# Reshaping a minibinder for a bacterial MIP18 family-like protein

The target is a bacterial MIP18 family-like domain-containing protein.

Target sequence: MSDNTNPLPQDDPGDLEAAVIDVLRSCYDPEIPVNIYDLGLIYEVRIDAGDQAYIRMTLTSPMCPVAESLPVEIETKIRDIAGISDVTVEVVWDPPWTPEMMSEDARLELNMF

Starting binder: SSRRERERREREEAYRLMREYLGLAEEWYSELKERGLVGEYEAEFRAHLDRMERVLEEFERDGRNAREFLYRAGAEYRAALLLYIRANR

Structure prediction before any mutation:
Amino acid sequence: MSDNTNPLPQDDPGDLEAAVIDVLRSCYDPEIPVNIYDLGLIYEVRIDAGDQAYIRMTLTSPMCPVAESLPVEIETKIRDIAGISDVTVEVVWDPPWTPEMMSEDARLELNMF
Amino acid sequence: SSRRERERREREEAYRLMREYLGLAEEWYSELKERGLVGEYEAEFRAHLDRMERVLEEFERDGRNAREFLYRAGAEYRAALLLYIRANR
């Protein structure tokens, strides 16, 4: 593997999906120091028609401080991925997020067993 | 009309979600108490639970402004979540 840890997408849905997930791992809740992918906020990532990203996600609550800005940040960053023609970010509240949705690594990082 | 049906579904969904928030926060509180971790947070945690219960009671009496009620319950739920995280650290 080259020194480029984020290879250029080539319209392969698998490569584009990996690039989308990398973007999601760069986004954070301001009060919980874990990226939103490992926090368990992402319910679905899908590449439709080979180049259209769809993300279904939640937040820790409707009153989360980033409720208005985080979906926009995600959409903007994903739209900048070469090979992505369109982005849809859908925020849902059901099921509600719980700490059990965090990855094992995230729970260990927060000292939650 | 389809507008009225949509509004009824939104109220029912908001009520269900607020009840889920309260139930989850109650489980966190019970867990912390069982593990002896609630400590100094007990009064504050119970205050959030009490406020979520009050929001639900108010909503049951007047089902208008479901979004406002959901935001009120959600604010208490997030505050309880942050206490739960702090108590576990």

Every structure here is computed, and every binding outcome is a prediction drawn from those structures, not a measurement.

## Helix 3 and the target's Thr60–Cys64 loop

If we make L70Q and Y71F in the binder's helix 3, does predicted binding suffer? Yes, so the starting design remains our baseline. Leu70 grazes target Pro62, and Tyr71 rests against Pro62 and Met63. The mutant cannot be placed reliably on the target, leaving the responsible mutation unclear.

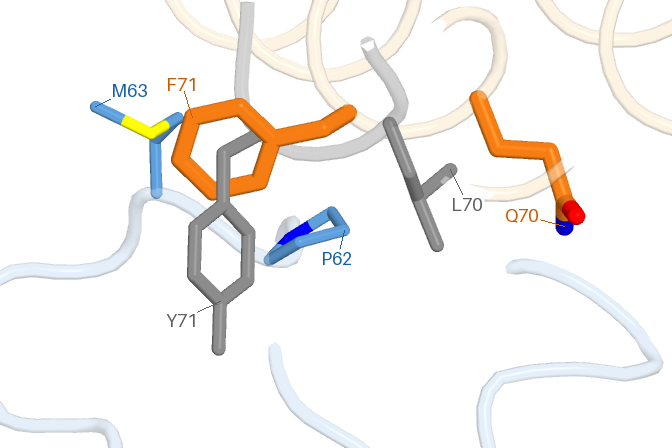
Y71F and L70Q near target Pro62 and Met63, with old side chains gray, new ones orange and target residues blue. The close-ups each come from a single predicted structure, whose polar contacts are dashed; the discussion ignores those that don't recur across predictions.

Is modelled binding increased, decreased or unchanged by L70V, G74M and L82N? Greatly decreased, with no dependable pose. In the baseline, Gly74 hydrogen-bonds through its backbone to target Ser61, and Leu82 leans on target Glu31. Glycine allows a close approach that methionine may obstruct, though its effect is not isolated.

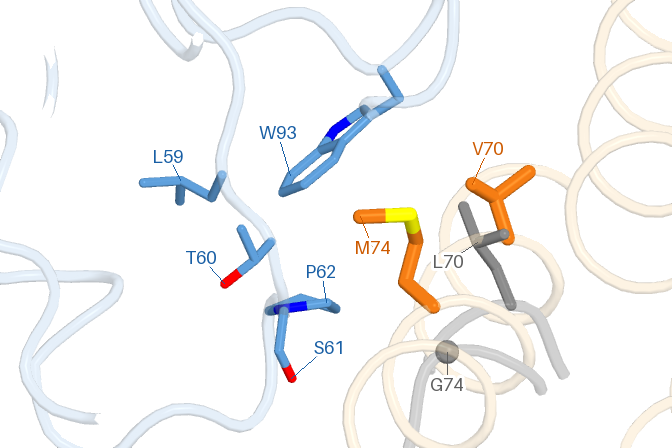
G74M and L70V beside target Thr60, Ser61, Pro62 and Trp93.

Do L24H and Y77R help or harm predicted binding? They help, and this mutant becomes the baseline. On helix 1, His24 keeps leucine's contacts with target Pro96 and Thr98. Binder Tyr77 hydrogen-bonds to the target backbone at Trp97, whereas Arg77 reaches it at both Trp97 and Thr60. Arginine's several donors plausibly bridge the two loops, outweighing some lost packing around target Pro62–Cys64.

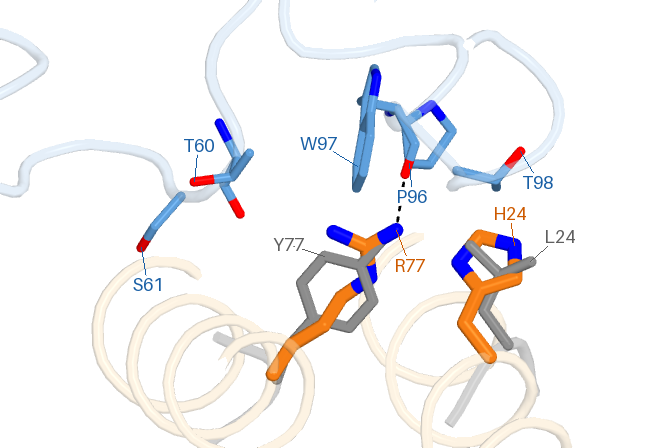
Y77R and L24H with target Thr60, Ser61, Pro96, Trp97 and Thr98.

Stronger or weaker: what should we expect of binding with G74S and L82K? Much weaker, and the model finds no convincing arrangement. Binder Gly74 skims target Thr60–Pro62, where even serine may be crowded. Leu82 touches target Glu31 and Ile32; lysine might seem a partner for that glutamate, but it does not rescue this pair.

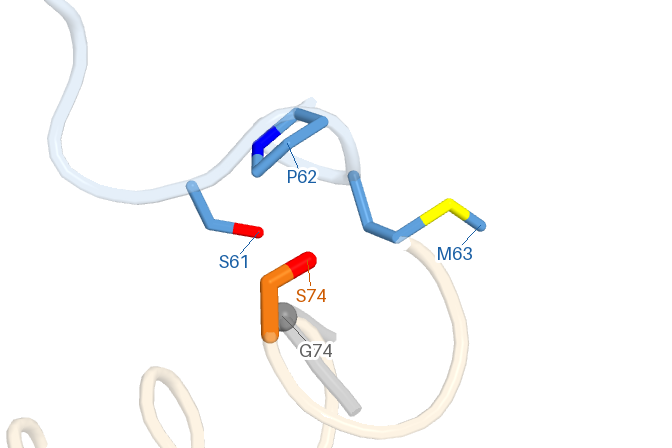
G74S next to target Ser61, Pro62 and Met63.

## Along helix 3 toward the target's C-terminus

What affinity change is expected from L82G and N88S? A large decrease. Glycine gives up Leu82's packing against target Glu31 and Ile32, and binder Leu81 loses target Thr60. Ser88 still touches target Met112, trading a backbone hydrogen bond with Asn111 for one with Phe113. Lost packing and glycine's tendency to loosen helices seem the likelier causes.

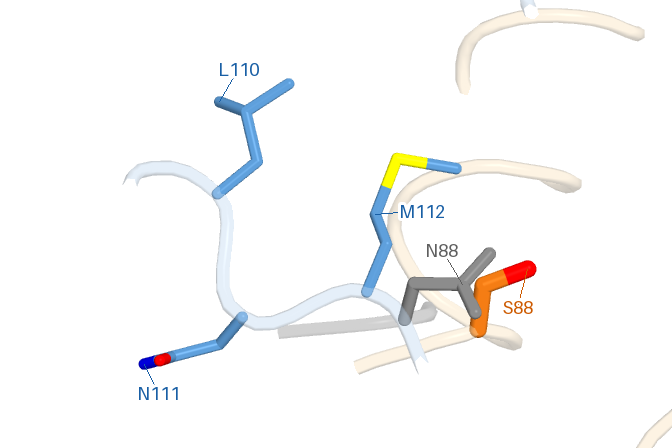
N88S beside target Leu110, Asn111 and Met112.

Would predicted binding suffer with R77S and L82Y? Yes, severely, and no trustworthy pose emerges. Serine is probably too short to reproduce Arg77's bridge between target Thr60 and Trp97. Tyrosine also adds bulk near target Glu31 and Ile32, so either mutation could contribute.

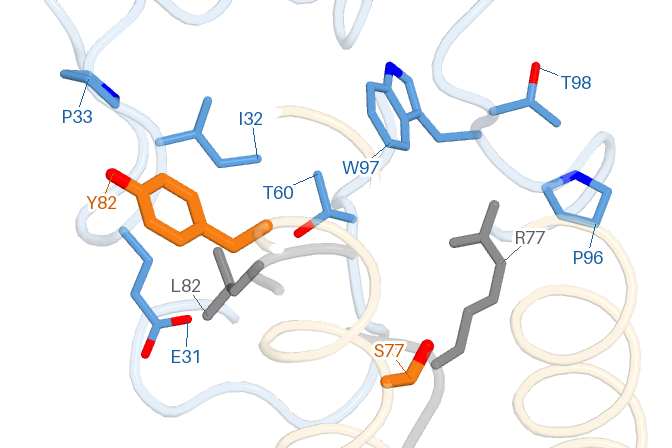
L82Y and R77S with target Glu31, Ile32, Thr60 and Trp97.

Do Y71S and L81I leave computed binding increased, decreased or unchanged? Greatly increased, and both join the baseline. Ser71 keeps target Met63 but loses Cys64, while Ile81 keeps target Trp97 but loses Thr60. The gains lie elsewhere: binder Trp28 meets target Thr98, and binder Asn88 and Arg89 hydrogen-bond to the target backbone at Phe113 and Leu110, respectively. Perhaps the reshaped helix settles in a way that engages its tip.

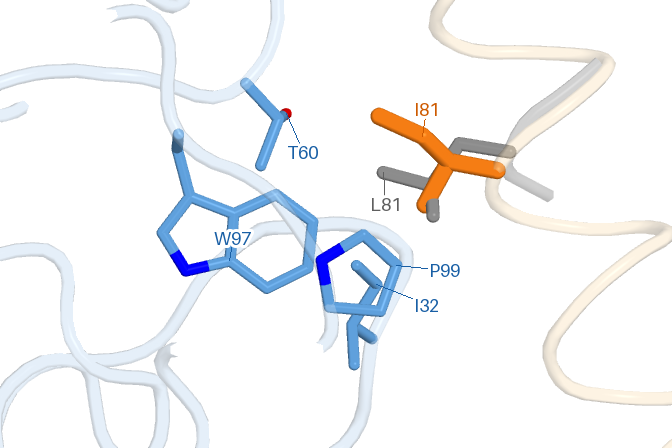
L81I among target Ile32, Thr60, Trp97 and Pro99.

Are I85M and R89A predicted to help or harm? They harm binding considerably. Met85 retains isoleucine's contacts with target Ile32 and Met112 and adds Met102. But Ala89, the binder's terminal residue, loses the hydrogen bond to target Leu110, and binder Asn88 loses its bond to Phe113. Extra packing apparently cannot replace these polar attachments.

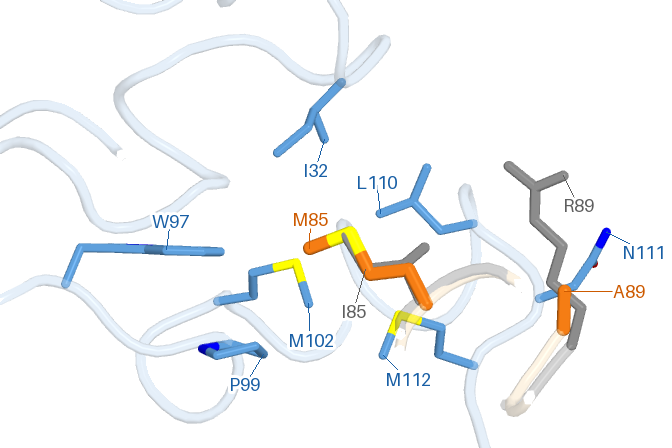
I85M and R89A with target Ile32, Met102, Leu110, Asn111 and Met112.

Is modelled binding stronger or weaker with H24I, R78H and I81Y? Far weaker, without a reliable pose. Baseline Arg78 forms salt bridges with target Asp29 and Glu31, which a shorter, mostly neutral histidine is unlikely to preserve. Tyr81 may also crowd target Trp97, while Ile24's effect beside target Pro96 and Thr98 cannot be separated out.

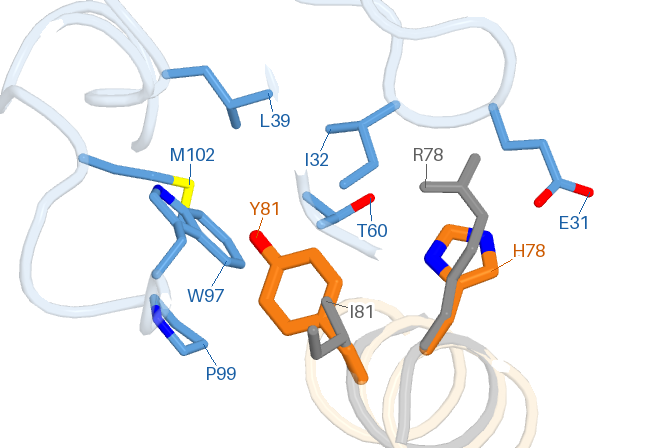
R78H and I81Y, overlaid on the baseline pose, near target Glu31, Ile32, Thr60 and Trp97.

How should we expect L37Y and Y84D to change affinity? It falls steeply, and the binder's placement becomes uncertain. Leu37, in a binder loop, touches target Phe113, and Tyr84 lies against target Pro99 and Met112. Aspartate probably suits that nonpolar patch poorly, although the larger Tyr37 could also interfere.

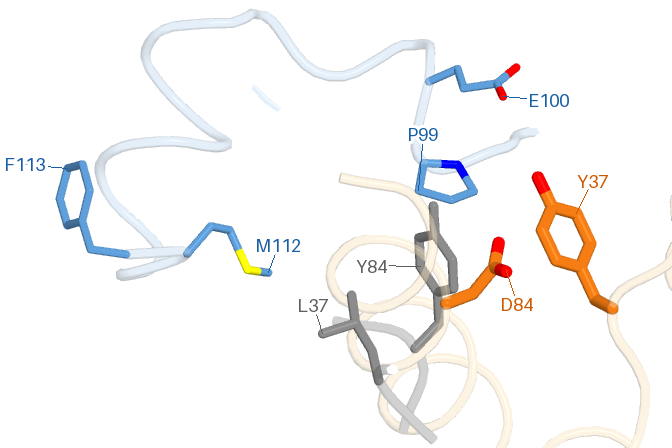
Y84D and L37Y near target Pro99, Glu100, Met112 and Phe113.

## Helices 1 and 3 around target Pro62 and Pro96

If we introduce Y21F and R67L, does predicted binding suffer? No, it holds about steady, and the baseline stays. Phe21 meets target Pro62 and Pro96 just as tyrosine does, suggesting that the hydroxyl is dispensable. Leu67 only brushes target Met63, where Arg67 packs, at little apparent cost.

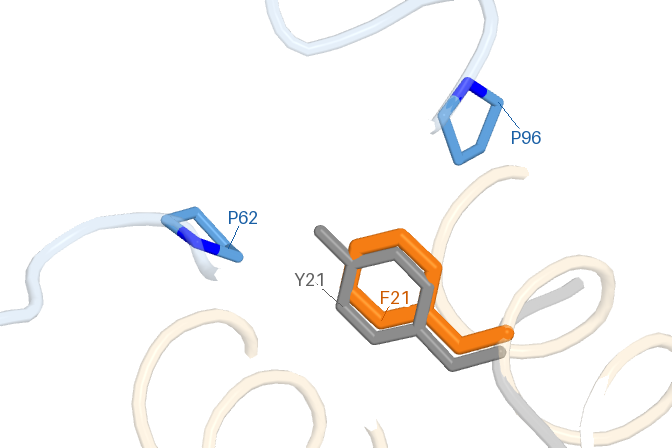
Y21F with target Pro62 and Pro96.

How would you classify computed binding with H24L, V38I and A80L? Increased, and all three are carried forward. Restored Leu24 touches target Pro96 and Thr98, as histidine does, while neither the old nor the new residues at binder positions 38 and 80 contact the target consistently. Binder Ile81 gains target Thr60, and Arg77's bond to it, absent from the preceding baseline, returns; Arg78 loses target Asp29. The mutated residues' own contacts do not explain the improvement.

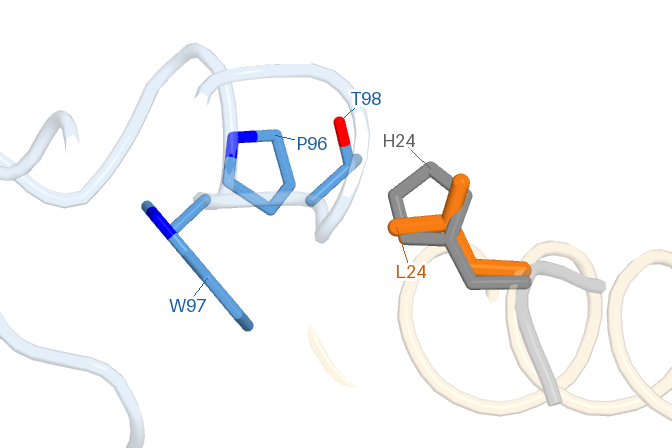
H24L beside target Pro96, Trp97 and Thr98.

Do L17Q and R77L help or harm in the model? They do substantial harm. Gln17 nearly loses leucine's contact with target Trp93, and Leu77 has no side-chain donors for the target backbone at Thr60 and Trp97. Binder Arg78 recovers polar contacts with target Asp29 and Thr60, seemingly too little to compensate.

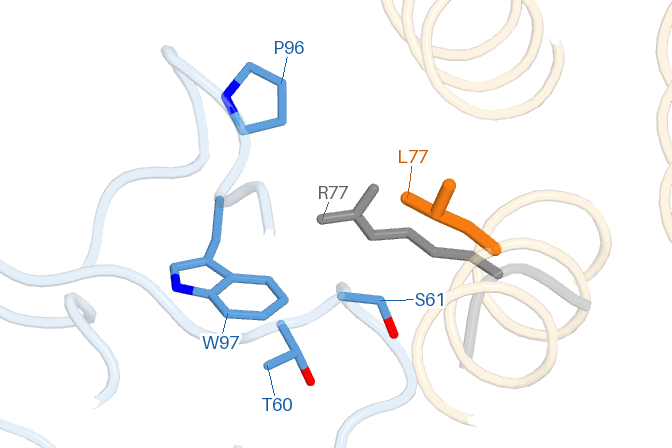
R77L with target Thr60, Ser61, Pro96 and Trp97.

## The surface around target Glu31

Which word fits predicted binding with E20R, G74T and R78Y, stronger or weaker? Weaker, by a wide margin. Arg20 removes a like-charge pairing with target Asp94, and Thr74 and Tyr78 hydrogen-bond to target Ser61 and Thr60, respectively. Yet the salt bridge to target Glu31 disappears, and binder Leu17, Tyr21 and Ile81 lose target Trp93, Pro62 and Thr60. The missing charge at 78 and added bulk at 74 may together unseat the helices.

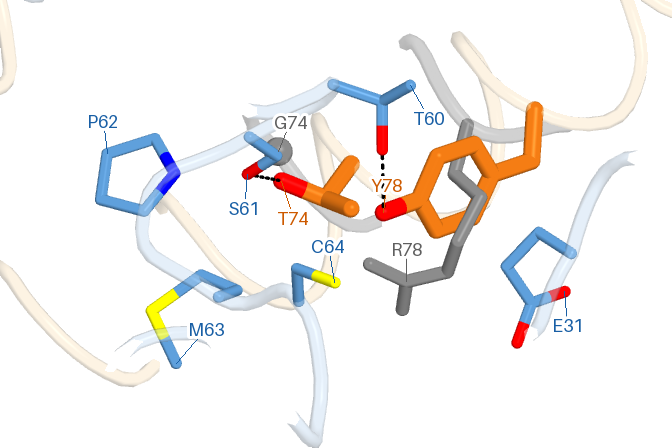
R78Y and G74T with target Glu31, Thr60, Ser61 and Met63.

What is the expected affinity change with R67K and R78N? A sharp decrease, with no credible pose. Lysine keeps the charge of Arg67, which lies against target Met63. Short, neutral asparagine cannot replace Arg78's salt bridge to target Glu31, making it the more plausible cause.

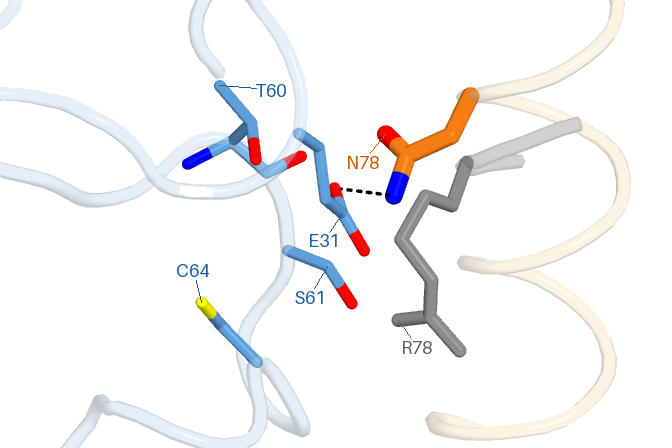
R78N near target Glu31, Thr60, Ser61 and Cys64.

Would modelled binding suffer with R78W and I85Y? Yes, badly, and the complex is again poorly defined. Tryptophan removes the positive charge facing target Glu31, while tyrosine may overfill the space Ile85 occupies among target Ile32, Leu110 and Met112.

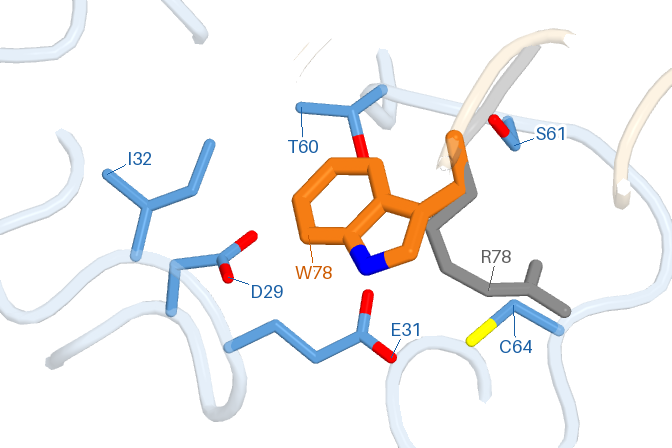
R78W, overlaid on the baseline pose, near target Asp29, Glu31, Ile32 and Thr60.

## The whole interface

The best design carries V38I, Y71S, Y77R, A80L and L81I, with position 24 back to leucine. Its interface is modelled with confidence, and it is predicted to bind far better than the start.

Final binder: SSRRERERREREEAYRLMREYLGLAEEWYSELKERGLIGEYEAEFRAHLDRMERVLEEFERDGRNAREFLSRAGAERRALILLYIRANR

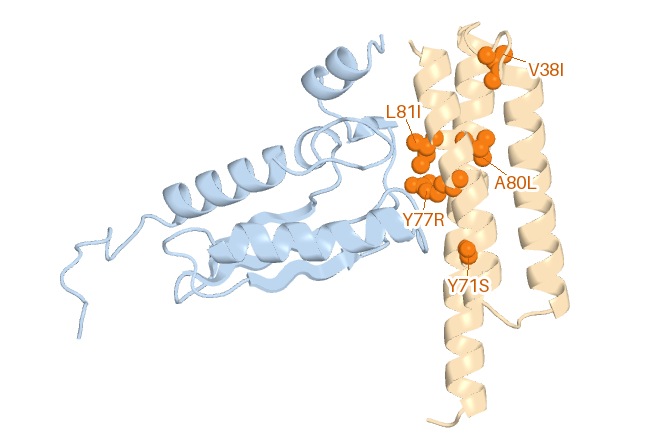
The final complex, with the target pale blue, the binder pale orange and side chains that differ from the start as orange spheres.

So what does this target want? The predictions favor binder Arg77 bridging the target backbone at Thr60 and Trp97, Arg78 pairing with target Glu31, and glycine at 74 beside target Ser61. They also favor Ser71 together with Ile81. Binder Tyr84 and Ile85 cover the nonpolar patch around target Met112, while Asn88 and Arg89 hydrogen-bond to the target's C-terminal backbone. On helix 1, Leu17, an aromatic ring at 21, Leu24 and Trp28 line the target's Trp93–Pro99 stretch, and Arg16 pairs with target Asp94.

Because the mutations come in groups, each single-position lesson is an inference. Still, the predictions argue against enlarging Gly74, replacing Arg77, Arg78 or Leu82, placing an acid at 84, exchanging Ile85 for a longer or bulkier side chain, or trimming Arg89.